A binder at this site has to cover exposed nonpolar side chains while also accommodating the charged and polar groups around them, on a surface made of helices, strands and loops. The target is the ADP-dependent NAD(P)H-hydrate dehydratase of Enterococcus, and the binder is a nanobody. All structures and outcomes here come from computational predictions assessed at the interface, not from measurement.

Target sequence: MLIDKQLVKRVITPRPKISHKGTFGRVVLIGGNEQYGGAIIMSALAAVHSGAGLTTVVTDEKNRSALHSHLPEAMIVDWTDTDQFLSVIKQANVLLIGPGLGTSSKSLERFKQVLENQLKEQWLVIDGSALSLLAAN

Starting nanobody: QVQLQESGGGLVQPGGSLRLSCAASGSTISDYDVGWYRQPPGKQREWVATIIIGGLIFYADSVKGRFAISRDNAKNTVYLQMNDLKPEDTAVYYCNAGKYYRGSWGQGTQVTVSS

Numbering runs sequentially along each chain and follows no antibody scheme. Each step places substitutions in the reference, the best design so far, which is initially the starting nanobody.

Step 1 makes T50W and F58D, which per the model probably lower affinity greatly. In the reference, both CDR2 residues rest on target Met75, and Phe58 also covers Gln84, Ser87 and Val88. The variant has no reliable pose. A charge on this partly nonpolar patch, or crowding by tryptophan, could be responsible.

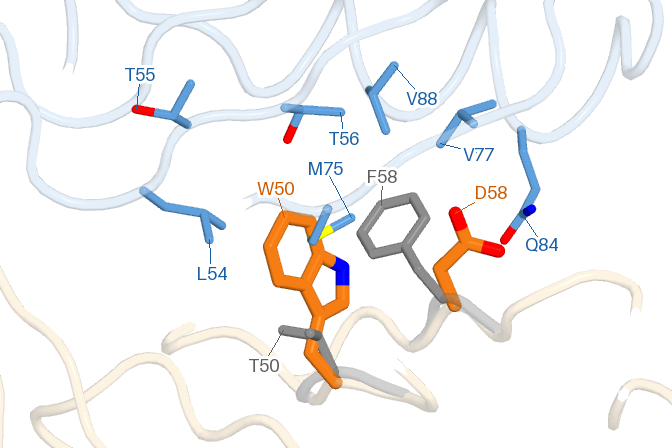
T50W and F58D overlaid on the earlier pose near target Met75, Gln84 and Val88, with old side chains gray, new ones orange and target residues blue. Throughout, dashed lines are the polar contacts of just the one model drawn; the text counts only contacts that most of the models share.

Step 2 makes I52L and R102S, and the variant's predicted grip is looser than before. Ile52 in CDR2 lies against target Gln91, while Arg102 in CDR3 touches Val48 and forms a salt bridge with Glu73. Serine cannot replace that charge pair, and leucine branches differently, but with no dependable pose the cause stays open.

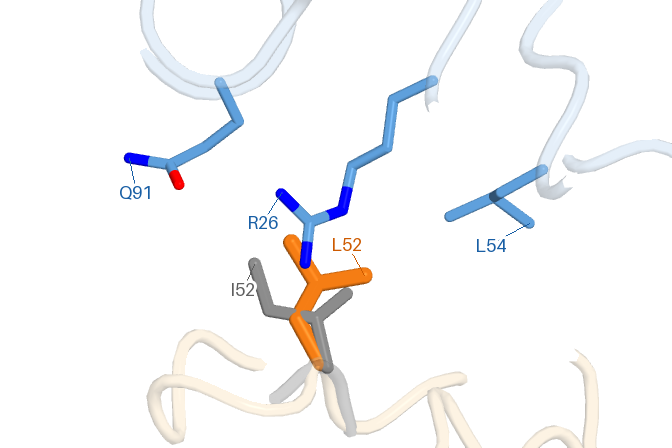
I52L overlaid on the earlier pose, with target Arg26, Leu54 and Gln91.

In step 3, after L56I and F58I, the expected affinity is much lower. Binder Leu56 ordinarily meets target Gln91, next to the patch under Phe58, and the variant cannot be placed with confidence. Isoleucine keeps position 58 nonpolar but lacks the ring's broad, flat face, which may matter here.

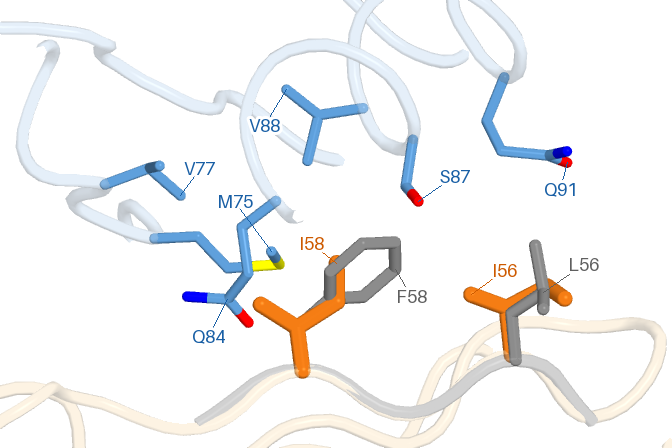
F58I and L56I overlaid on the earlier pose, with target Met75, Val88 and Gln91.

Step 4 combines Y101R and R102E, and versus the reference it is predicted to bind far worse. Binder Tyr101 only grazes the target loops around Lys21 and Gly51, whereas Arg102 pairs with Glu73. No clear pose emerges. Reversing the charge at 102 plausibly turns attraction into repulsion.

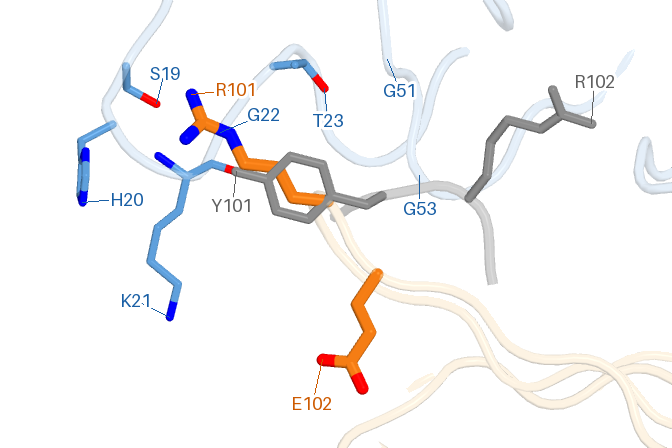
Y101R and R102E overlaid on the earlier pose, with target Lys21, Thr23 and Gly51.

Step 5 introduces L56P and F58S, which per the model probably weaken binding severely, and the pose is again uncertain. Serine is too small to cover target Met75 and Val88 as Phe58 does, and proline may distort CDR2 beside target Gln91. The starting nanobody remains the reference.

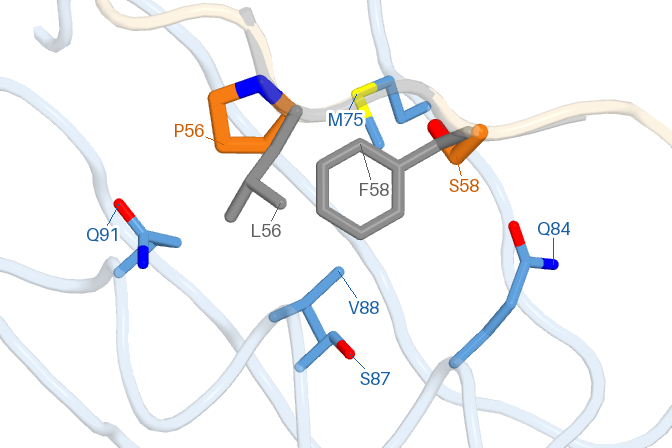
F58S and L56P overlaid on the earlier pose, with target Met75, Val88 and Gln91.

Step 6 makes F58Y and Y101R, and the variant's computed grip is much tighter than before. Tyr58 keeps the ring's contacts with target Met75, Gln84, Ser87 and Val88, and adds hydrogen bonds to the side chain and backbone of Ser87. Arg101 only brushes target Gly51. The contacts point toward the new hydroxyl, which suits the polar rim of a nonpolar patch, although its effect is not isolated. Both substitutions enter the reference.

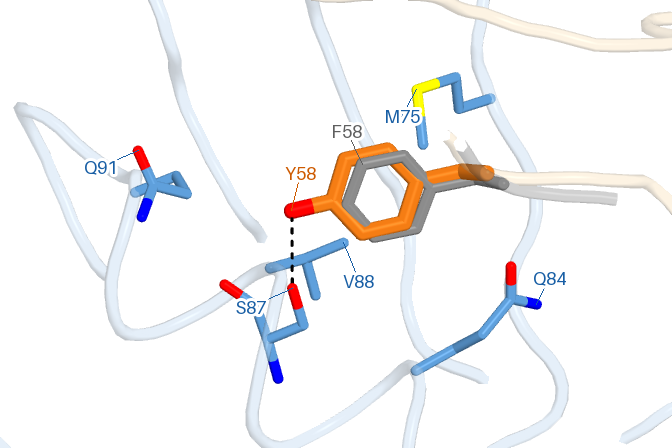
F58Y with target Met75, Gln84, Ser87, Val88 and Gln91.

In step 7, after L56S and R101Y, the predicted affinity is far lower, and no trustworthy pose remains even with Tyr58 present. Serine may be too short to pack against target Gln91 as Leu56 does. Alternatively, Arg101 may contribute more than its slight contact with target Gly51 suggests.

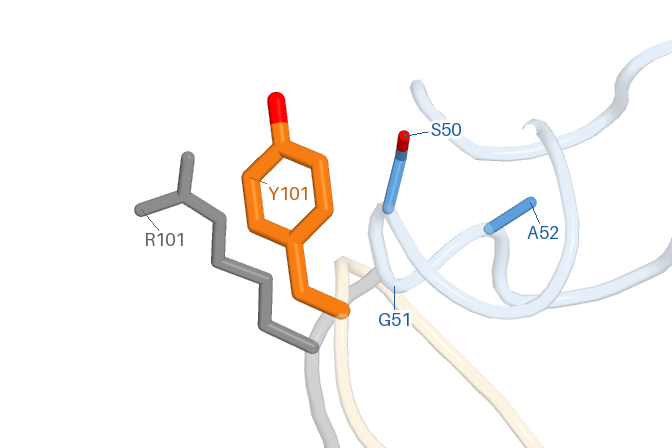
R101Y overlaid on the earlier pose, with target Ser50, Gly51 and Ala52.

Step 8 pairs Y58Q with Y59S, and versus the reference it is expected to bind much worse. The binding mode is unresolved. Glutamine can form hydrogen bonds but offers no ring to target Met75 and Val88. Binder Tyr59 bonds to target Gln84 through its backbone, which serine could also do, so position 58 is the likelier cause.

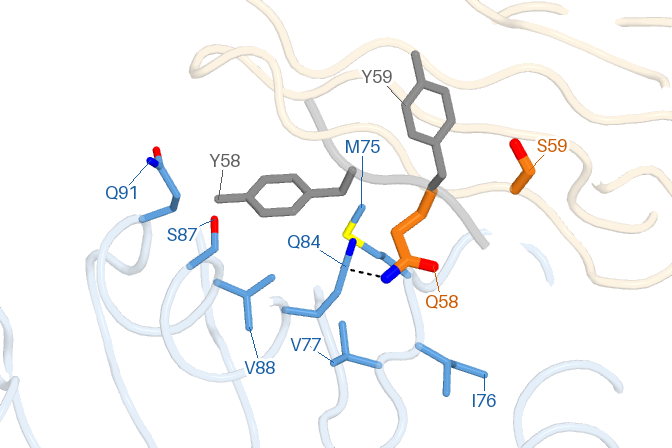
Y58Q and Y59S with target Met75, Gln84, Ser87 and Val88.

Step 9 makes D33L and G98Q, which per the model probably reduce affinity sharply. Asp33 in CDR1 forms a salt bridge with target Arg26 and touches Leu54, while Gly98 in CDR3 scarcely reaches target Gly53. The variant finds no convincing pose, perhaps because leucine leaves Arg26 without its countercharge.

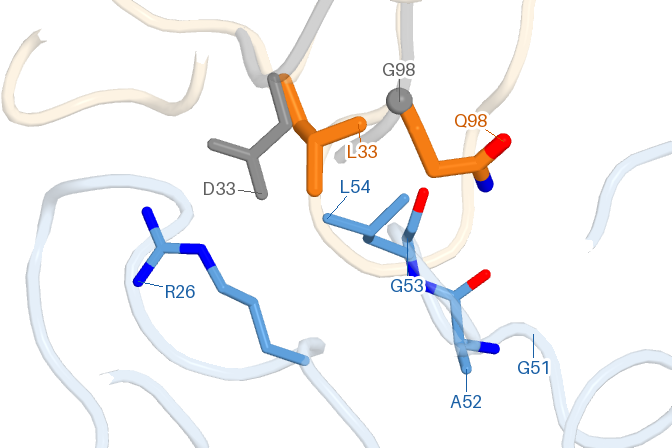
D33L and G98Q overlaid on the earlier pose, with target Arg26, Gly53 and Leu54.

Step 10 makes L56I and Y59D, and the variant's modelled grip is about as tight as before. Ile56 still rests on target Gln91 and Asp59 keeps the backbone hydrogen bond to Gln84, although binder Lys64 loses its salt bridge with target Asp81. Neither substitution is kept. The tolerance of Ile56 suggests that F58I was the costly change in step 3.

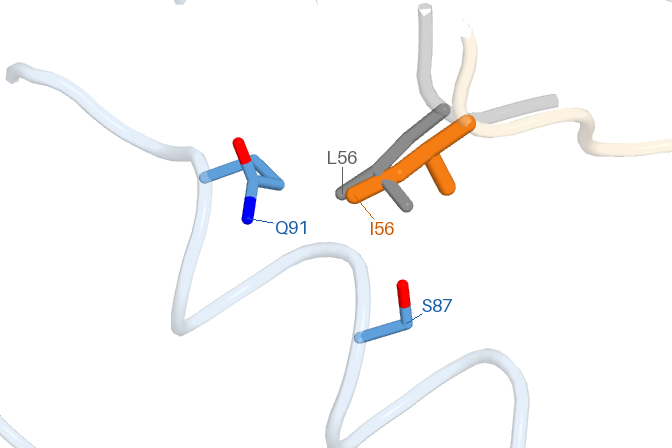
L56I with target Ser87 and Gln91.

In step 11, after G54N and G98K, the predicted affinity is higher. Binder Gly54 has no stable contact, whereas Asn54 hydrogen-bonds to target Gln91, amide to amide. Lys98 extends across target Gly53 to form a salt bridge with Glu73, and binder Arg101 settles against target Gly51. Either new side chain could account for the gain, and both are carried forward.

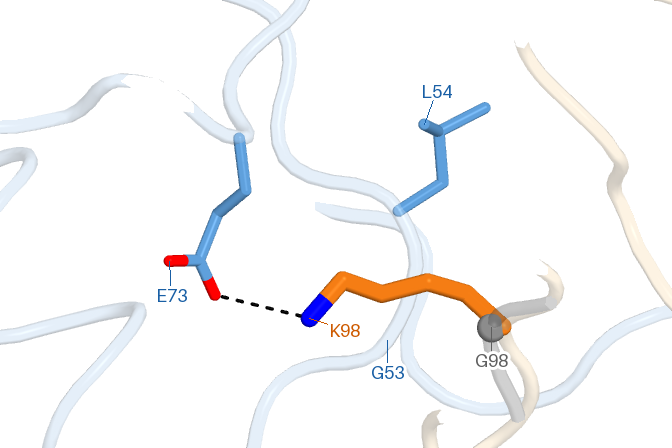
G98K with target Gly53, Leu54 and Glu73.

Step 12 combines I53T and K98L, and versus the reference it is predicted to bind about equally well. Binder Ile53 hardly meets target Arg26, but Thr53 hydrogen-bonds to it. Leu98 gives up the salt bridge with Glu73 and lies on target Gly53 and Leu54. The changes may offset each other, or the charge at 98 may be dispensable. The reference is unchanged.

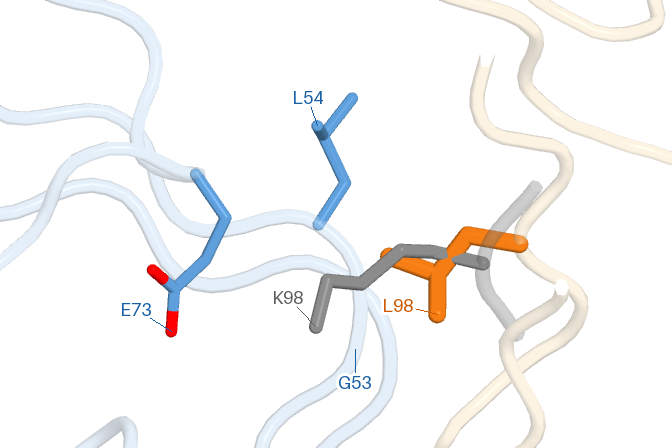
K98L with target Gly53, Leu54 and Glu73.

Step 13 introduces Y59D and K98Y, which per the model probably lower affinity by a wide margin, leaving no reliable pose. Asp59 preserved the backbone bond to target Gln84 in step 10, so suspicion falls on Tyr98. A rigid ring may not fit against target Gly53 where flexible lysine and leucine do.

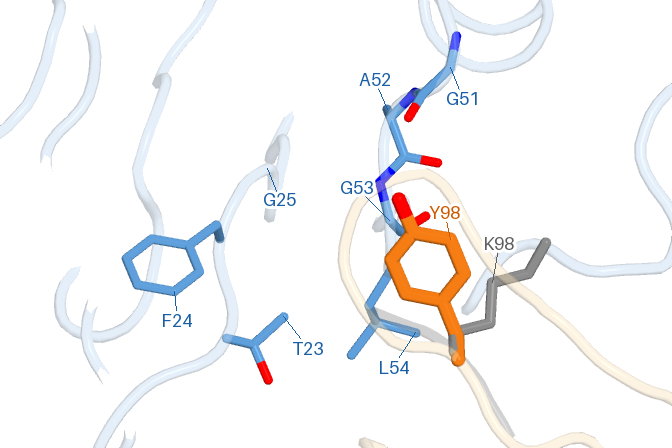
K98Y overlaid on the earlier pose, with target Thr23, Gly53 and Leu54.

Step 14 makes I53T and Y100G, and the variant's expected grip is tighter than before. Thr53 again hydrogen-bonds to target Arg26. Binder Tyr100 lies on target Phe24 in the reference, whereas Gly100 merely skims Thr23, Ala52 and Gly53, and binder Arg101 loses a backbone hydrogen bond with target Gly51. The contacts do not fully explain the gain, since Thr53 brought no net benefit alongside Leu98; glycine may relieve strain in CDR3. Both substitutions join the reference.

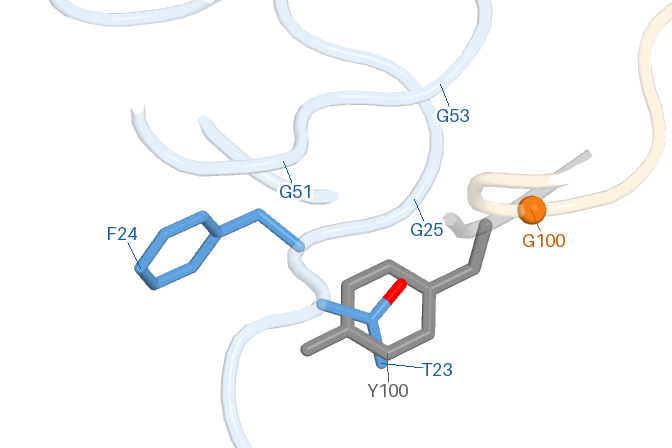
Y100G with target Thr23, Phe24, Gly51 and Gly53.

In step 15, after D33T and I57L, the computed affinity is much lower. The nanobody adopts a different pose, in which Thr33 touches target Thr82 and hydrogen-bonds to Asp83 instead of meeting Arg26 and Leu54. Position 57 loses only a marginal contact with target Gln84. Together with step 9, this suggests that the Asp33 salt bridge helps orient the binder.

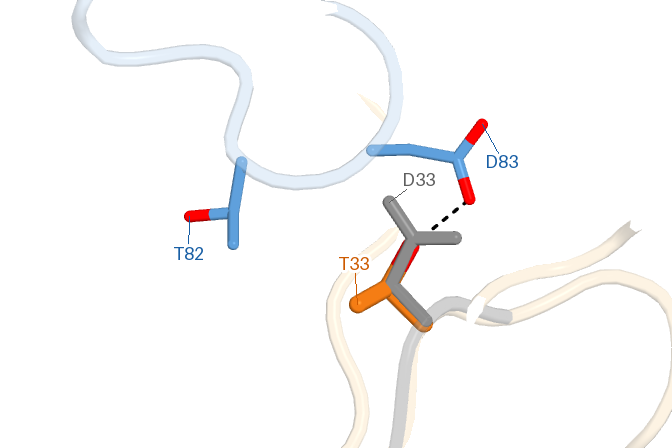
D33T with target Thr82 and Asp83, the old binder laid onto the new pose.

Step 16 pairs Y58H with K98G, and versus the reference it is predicted to bind far worse, with no settled pose. Histidine is smaller and more polar than tyrosine, and may neither cover target Met75 and Val88 nor reach Ser87. Glycine also removes the side chain that rests on target Gly53, so the loss cannot be apportioned.

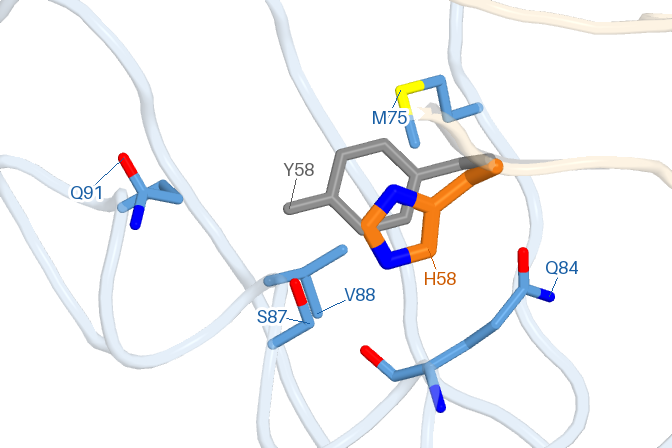
Y58H overlaid on the earlier pose, with target Met75, Ser87 and Val88.

Step 17 makes Y58M and R101H, which per the model probably cut affinity substantially. Met58 retains target Met75 and Val88 but loses Gln84 and the hydrogen bonds to Ser87, which binder Leu56 now touches. His101 contacts target His20 and Gly51, and binder Lys98 leaves Gly53. Nonpolar contact at 58 appears insufficient, though the CDR3 changes may contribute.

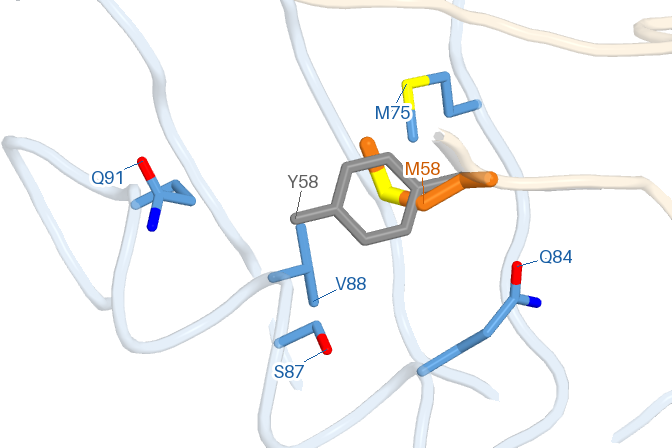
Y58M with target Met75, Gln84, Ser87 and Val88.

Step 18 makes Y58L and K99R, and the variant's predicted grip is far looser than before. Leu58 lies on target Met75, Gln84 and Val88 but cannot hydrogen-bond to Ser87, and binder Leu56 again touches that serine. Position 99 has no lasting target contact as either lysine or arginine, so the loss most plausibly reflects the missing tyrosine.

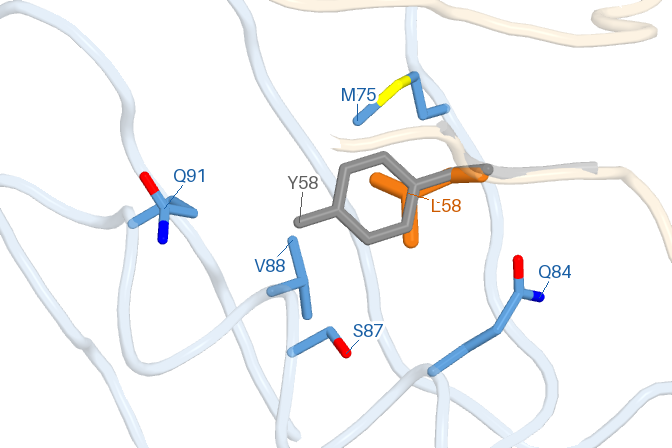
Y58L with target Met75, Gln84, Ser87 and Val88.

The best design is the reference from step 14, carrying I53T, G54N, F58Y, G98K, Y100G and Y101R. It has a confidently modelled interface and is predicted to bind far better than the starting nanobody.

Final nanobody: QVQLQESGGGLVQPGGSLRLSCAASGSTISDYDVGWYRQPPGKQREWVATIITNGLIYYADSVKGRFAISRDNAKNTVYLQMNDLKPEDTAVYYCNAKKGRRGSWGQGTQVTVSS

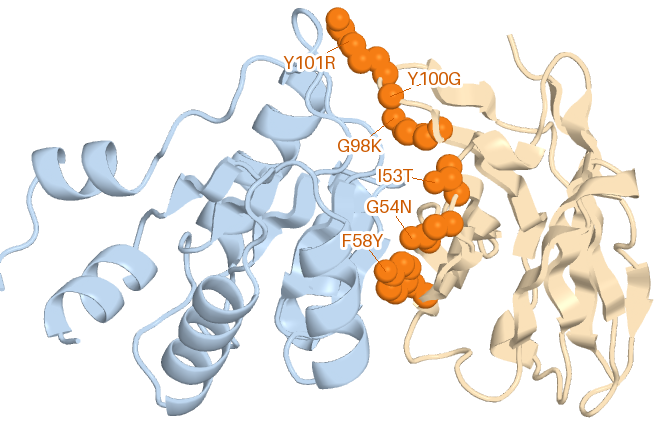
The final complex, with the target pale blue, the binder pale orange and side chains that differ from the start as orange spheres.

For this target, the predictions favor tyrosine at binder position 58, with a ring spanning target Met75 and Val88 and a hydroxyl for Ser87. They also favor Asp33 opposite target Arg26, the polar side chains Thr53 and Asn54 for Arg26 and Gln91, and leucine or isoleucine at 56. In CDR3, the preferred combination is a flexible side chain at 98, glycine at 100 and arginine at 101. Lys98 rests on target Gly53 in the final model without its earlier salt bridge, so its charge may be secondary. Framework residues, never varied, supply further contact: Tyr37 and Trp105 against target Glu73, Trp47 against Met75 and Ile76, and Lys64 paired with Asp81.

The predictions disfavor aliphatic or smaller polar replacements at 58, loss of the acid at 33, serine or proline at 56, tyrosine at 98, and serine or glutamate in place of Arg102. Because substitutions always come in pairs, each preference is an inference, and the one for a six-membered ring at 58 has the broadest support.